Interface mutations in a minibinder against a DUF924 protein

The target is a DUF924-domain-containing protein from Mortierellaceae.

Target sequence: MTVPVATAAAISTSKRLLDFWFKGHVPGQPFKRENFLFWYSSTPELDDRLRSEFKDSTERALVDKDFRDSLTSTGEGTVALTLLLDQIPRNIFRNSPRPFTEFDPLARQVVKEALAKKSCMAVHPFFRHFLYMPLMHSENVEDQAACVREFTKEFNNAEPDLKDMFKDYLAYAKSHEAVIQKFGRFPHRNSILGRTPTKAEKTHMETSSDRW

Starting binder sequence: MSKEEREKQLDEILEEFKKEFKGSPKELRSKLRKAMREFKKTFLDVDEGDTPKDIVIKLYMYFVMLGGLSREELQEVERVVKKVLRKLEEEEQ

Nothing here is measured: every structure and every effect on binding is a model's prediction.

1. The first design combines S30K, L66F, R71Y and E78Q. In the starting binder, the initial baseline, Ser30 grazes target Thr207 and Trp212, Leu66 hydrogen-bonds through its backbone to target His188, Arg71 pairs with target Asp47 beside Arg94, and Glu78 bonds to target Ser41 and Ser42. The predicted call is better, and all four carry forward. Phe66 packs against target Ser175 and His176, while Tyr71 hydrogen-bonds to target Asp47, plausibly relieving repulsion from Arg94. Gln78 keeps the serine contacts and Lys30 stays peripheral.

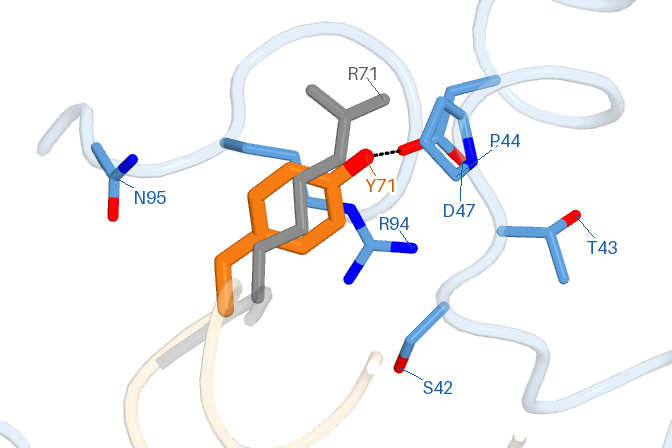
R71Y, with the old side chain gray, the new one orange, and target residues including Ser42, Asp47 and Arg94 blue. Here and below, any dashes link polar atoms that lie close in one sampled model; the discussion ignores those that don't recur across predictions.

2. M61I alters a methionine lying against target Phe36, Tyr40 and Tyr172, and F66L removes the ring on target Ser175 and His176. Per the model, the pair appears to compromise binding severely, and the baseline stands. Ile61 keeps the same partners, whereas Leu66 trades packing for the backbone bond to target His188, making the missing ring the likelier cause.

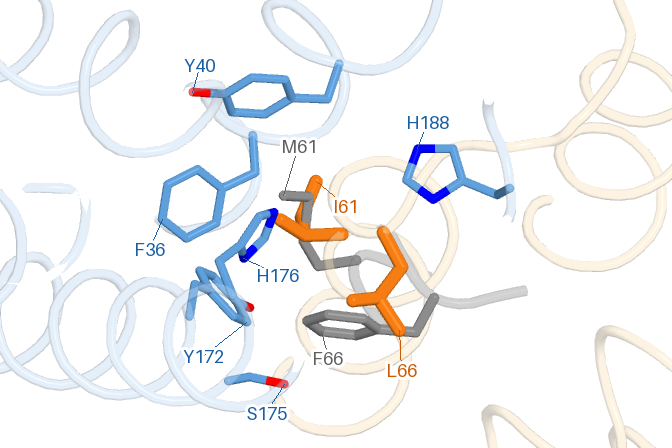
M61I and F66L with target Phe36, Tyr40, Tyr172, Ser175 and His176.

3. R33M and M36Q replace binder residues resting on target Trp212, F43M one on target Ala171, and D50N a salt-bridge partner of target Arg33. This binder is predicted to be comparable to the baseline and is not adopted. The pose shifts and none of the new residues holds a steady contact, suggesting that the old contacts are dispensable or compensated elsewhere.

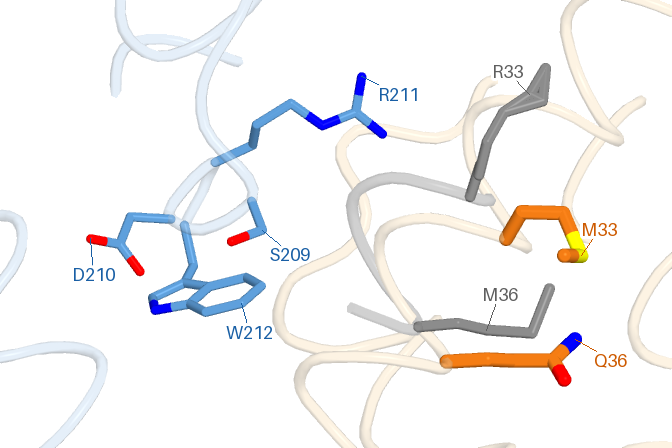
R33M and M36Q with target Asp210, Arg211 and Trp212.

4. M61I returns to the site formed by target Phe36, Tyr40 and Tyr172, now with Y62W, whose tyrosine has no steady target contact. Once both are in the sequence, predicted affinity is higher, and they join the baseline. Trp62 lies against target Tyr172 and Ser175 while Ile61 retains its partners, so the larger ring probably covers surface that tyrosine leaves open.

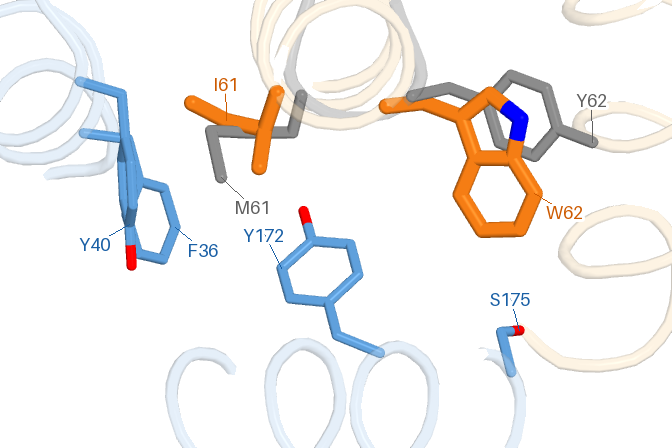
M61I and Y62W with target Phe36, Tyr40, Tyr172 and Ser175.

5. T42V and L74Q change residues that only brush target Ser175 and Ser42, respectively, and K53A removes a salt bridge to target Glu34. The computed call is better, and all three are kept. Gln74 hydrogen-bonds to target Ser42, and Val42 remains marginal. Target Arg33 now meets binder Ala53, Thr51 and Glu89, perhaps because losing the lysine frees space and removes a nearby positive charge.

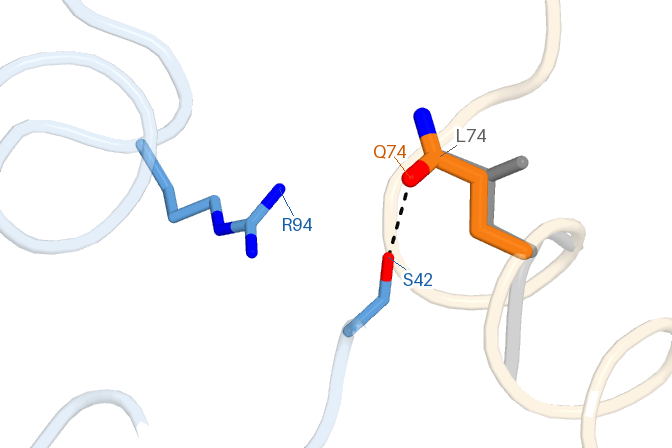
L74Q with target Ser42 and Arg94.

6. L32M, A53S and F66Y alter, in turn, a faint contact with target Trp212, packing on target Arg33, and the ring against target Ser175 and His176. Per the prediction, they appear to compromise binding greatly and are dropped. No reliable pose emerges, so a poorly accommodated hydroxyl on Tyr66 is only a conjecture.

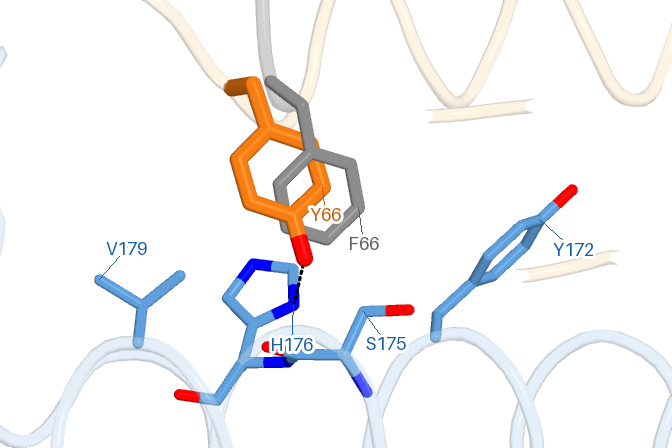
F66Y with target Tyr172, Ser175, His176 and Val179.

7. M65W enlarges a residue packed on target Tyr40, Tyr172 and His176, and Q74N shortens the amide bonded to target Ser42. The resulting binder is a weaker predicted hit than the baseline, which stays. Trp65 additionally reaches target Met136 and Tyr169, but binder Asn74 and Gln78 lose their hydrogen bonds to target Ser42. The added bulk apparently fails to offset those losses, or contributes to them.

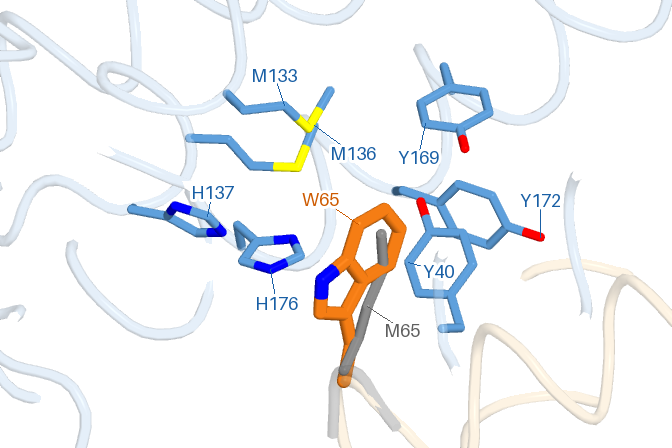
M65W with target Tyr40, Met136, Tyr169, Tyr172 and His176.

8. R37K changes a residue with no stable target contact, and I57N one packed against target Arg33, Phe36 and Leu37. Once they are in place, expected affinity is far lower, and neither is kept. The model cannot place the binder with confidence. A polar amide on a largely hydrophobic patch is a plausible cause, though the mutations are not separated.

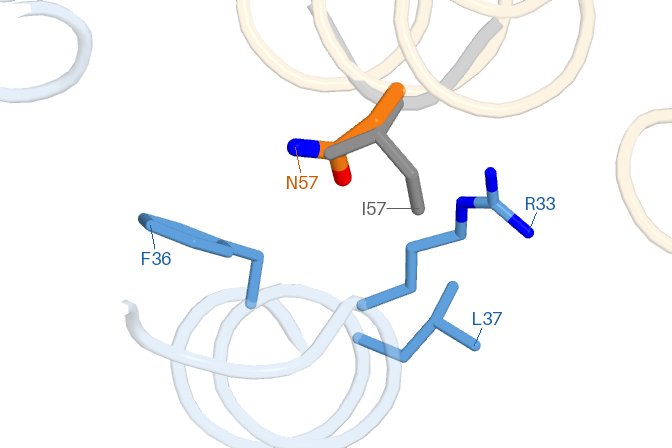
I57N, laid onto the earlier design's pose, with target Arg33, Phe36 and Leu37.

9. Y60V, Y71N and Q78V replace three hydrogen-bonding binder residues. Tyr60 lies on target Leu37 and Tyr40 and bonds to the latter's backbone, Tyr71 spans target Ser42, Pro44, Asp47 and Arg94, and Gln78 holds target Ser41 and Ser42. The predicted call is far worse, leaving the baseline unchanged. The smaller residues keep only remnants of the packing and none of these bonds, probably for lack of reach and, in the valines, of polar groups.

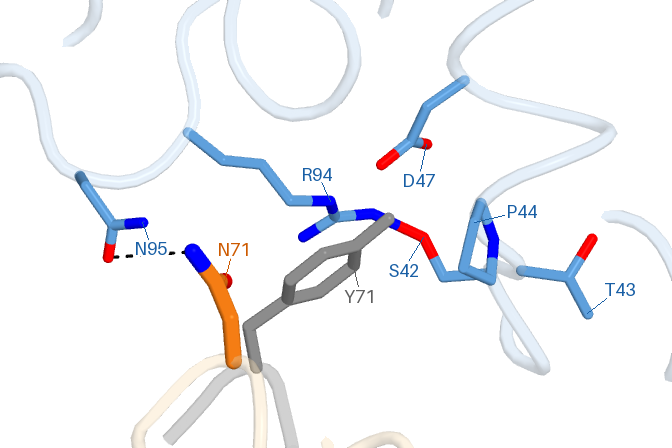
Y71N with target Ser42, Pro44, Asp47 and Arg94.

10. I61V and M65E alter residues that together cover target Phe36, Tyr40, Tyr172 and His176, while E89D shortens a partner of target Arg33. Per the model, the set appears to compromise binding and is discarded. Val61 loses target Phe36, and Glu65 bonds to target His176 but leaves Tyr172. Asp89 keeps its salt bridge, although other contacts with that arginine lapse. Thinner packing and a charge among aromatic rings may both be costly.

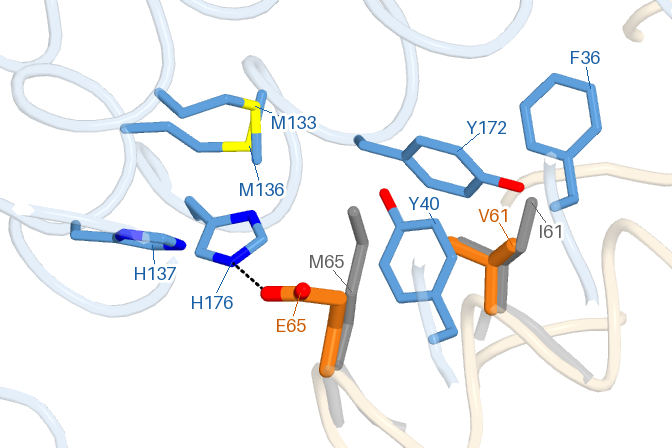
M65E and I61V with target Phe36, Tyr40, Tyr172 and His176.

11. R37K and L44K change residues without steady target contacts, while W62Y and F66L change the rings covering target Tyr172, Ser175 and His176. This binder is modelled as a far weaker hit than the baseline and is set aside. Neither lysine engages the target, Tyr62 retains target Tyr172 and bonds to Ser175, and Leu66 again offers only a backbone bond. The parallel with design 2 points toward the loss of Phe66.

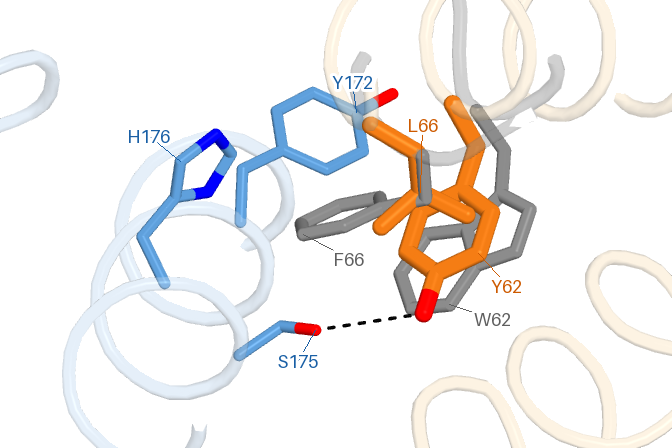
F66L and W62Y with target Tyr172, Ser175 and His176.

12. K18R and L32R affect residues on or near target Trp212, D47E one grazing target Lys167, and L85Y one packed on target Leu37. With these in the sequence, computed affinity is much lower, and the baseline remains. There is no dependable pose, so contacts cannot explain the result.

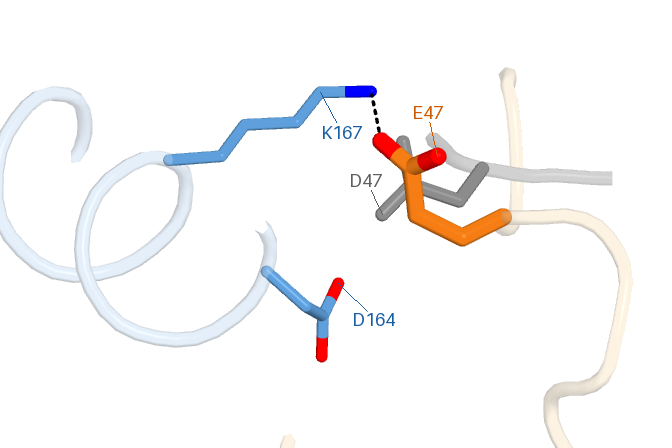
D47E with target Asp164 and Lys167.

13. A53M, I57V and E89K all change neighbours of target Arg33, with Ile57 also touching target Phe36 and Leu37. The predicted call is no real difference, and the baseline is retained. Met53 and Val57 pack on the arginine alone, and Lys89 disengages. The Glu89 salt bridge thus seems expendable, and position 57 appears to tolerate a smaller residue that stays hydrophobic.

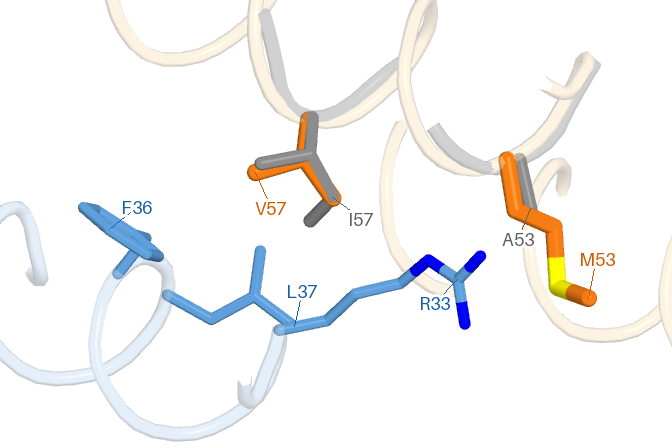
I57V and A53M with target Arg33, Phe36 and Leu37.

14. S2T and I13V change residues with no lasting target contact, V46L one that skims target Asp168, and T51Q one hydrogen-bonded to target Arg33. Per the prediction, they appear to boost binding and form the new baseline. Leu46 packs against target Lys167, Gln51 gives up the bond, and the other two stay out of contact. Leucine's reach toward the lysine's aliphatic stem may explain the gain, but it is not tested alone.

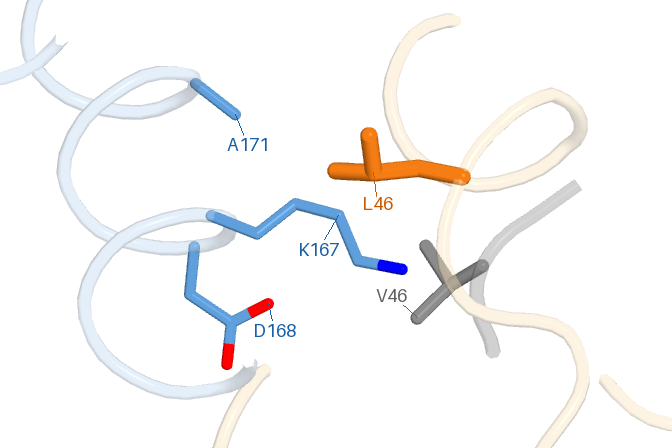
V46L with target Lys167, Asp168 and Ala171.

15. R37K, D47N, K58L and Y60E come together. Binder Arg37 brushes target Thr207 and Ser208, binder Asp47 sits near target Asp164 and Asp168, Lys58 pairs with that Asp168, and Tyr60 lies on target Leu37 and Tyr40. The binder is predicted to be a far weaker hit than the baseline and is rejected. Its pose is uncertain, but losing both a salt bridge and an aromatic anchor could account for this. R37K appears in three sharply poorer designs, never alone, and cannot be cleared.

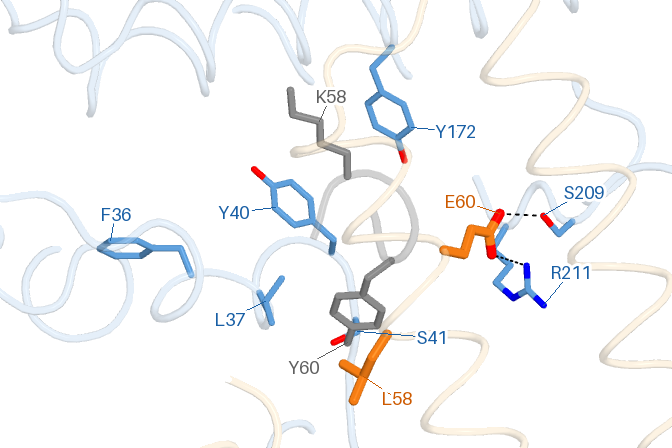
Y60E and K58L with target Phe36, Leu37, Tyr40 and Tyr172.

16. L46K replaces the leucine on target Lys167, D54Q and E89V remove salt bridges to target Arg33, and K58S removes one to target Asp168. Once they are introduced, modelled affinity is far lower, and none is carried forward. Lys46 and Ser58 both engage target Asp168, but Gln54 hardly reaches the arginine and Val89 loses contact. Packing by binder Ala53 and Ile57 also recedes, suggesting that the charge pairs together seat this end of the helix.

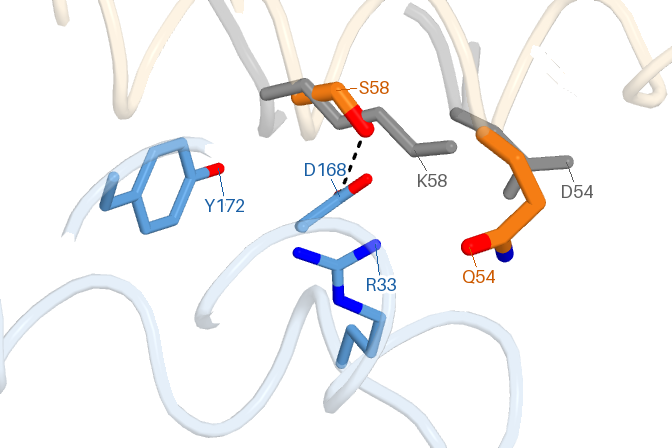
K58S and D54Q with target Arg33, Asp168 and Tyr172.

17. L14I and V56L alter residues lacking steady target contacts. They accompany R33N, at a binder arginine touching target Ser209, Arg211 and Trp212, and Q74L, at the glutamine bonded to target Ser42. The computed call is worse, so the baseline holds. Asn33 bonds to target Trp212, while Leu74 merely packs on the serine. As in design 7, that lost hydrogen bond may matter, though binder Asp54 also loses its salt bridge.

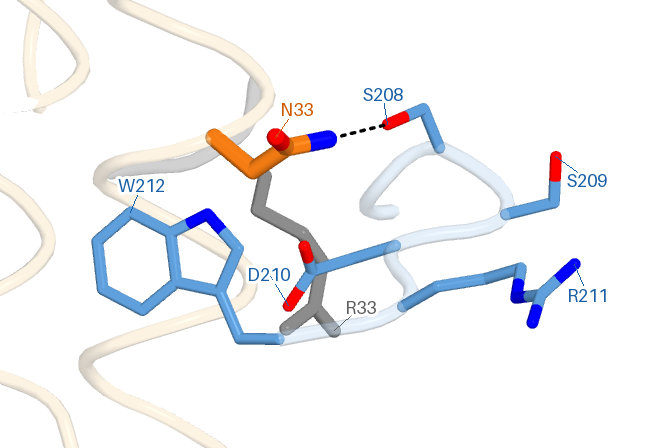
R33N with target Ser209, Asp210, Arg211 and Trp212.

18. F43S, L46Q and Y71S replace residues packed, respectively, on target Tyr172, on target Lys167, and across target Ser42, Asp47 and Arg94. Once they are in the sequence, predicted affinity is much lower, and the baseline is kept. Ser43 loses contact, Gln46 stays on the lysine, and Ser71 retains only target Arg94. Neighbouring bonds to target Ser42 also vanish, suggesting, with design 9, that Tyr71 steadies this polar network.

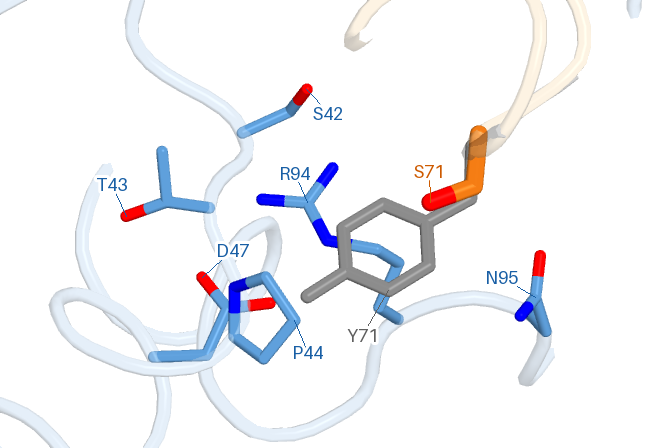
Y71S with target Ser42, Pro44, Asp47 and Arg94.

Design 14 is the best overall and is predicted to bind far better than the start. It accumulates the mutations of designs 1, 4, 5 and 14.

Final binder sequence: MTKEEREKQLDEVLEEFKKEFKGSPKELRKKLRKAMREFKKVFLDLDEGDQPADIVIKLYIWFVMFGGLSYEEQQEVQRVVKKVLRKLEEEEQ

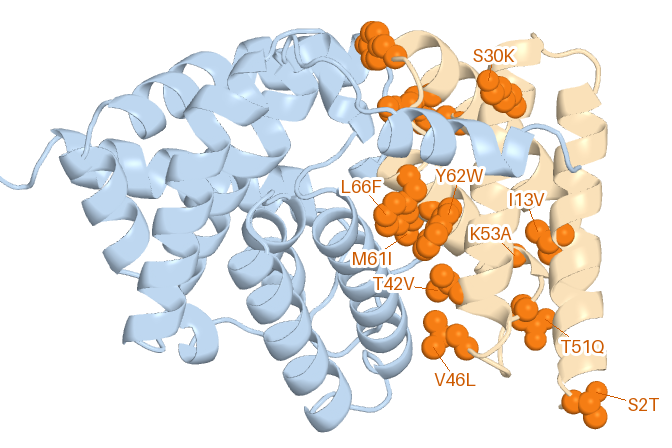
The final complex, with the target pale blue, the binder pale orange, and side chains that differ from the start as orange spheres.

The predictions favor a binder whose third helix lays hydrophobic side chains across target Phe36, Leu37, Tyr40, Tyr172 and His176. This means aliphatic residues at binder positions 57, 61 and 64, methionine at 65, and the rings of Tyr60, Trp62 and Phe66. On the fourth helix they favor neutral hydrogen-bonding residues with enough reach: Tyr71 for target Asp47, and glutamines at 74, 75 and 78 for target Ser41 and Ser42. At the rim, binder Asp54 and Lys58 complement target Arg33 and Asp168, and Leu46 rests on target Lys167. The salt bridge from binder position 89 and the contacts with target Trp212 seem more negotiable.

The predictions disfavor polar or charged replacements at binder positions 57 and 65, removing the rings at 60, 66 or 71, giving up the hydrogen bond at 74, and stripping several salt bridges at once. Because every design changes several residues, each of these preferences is an inference from combined mutations.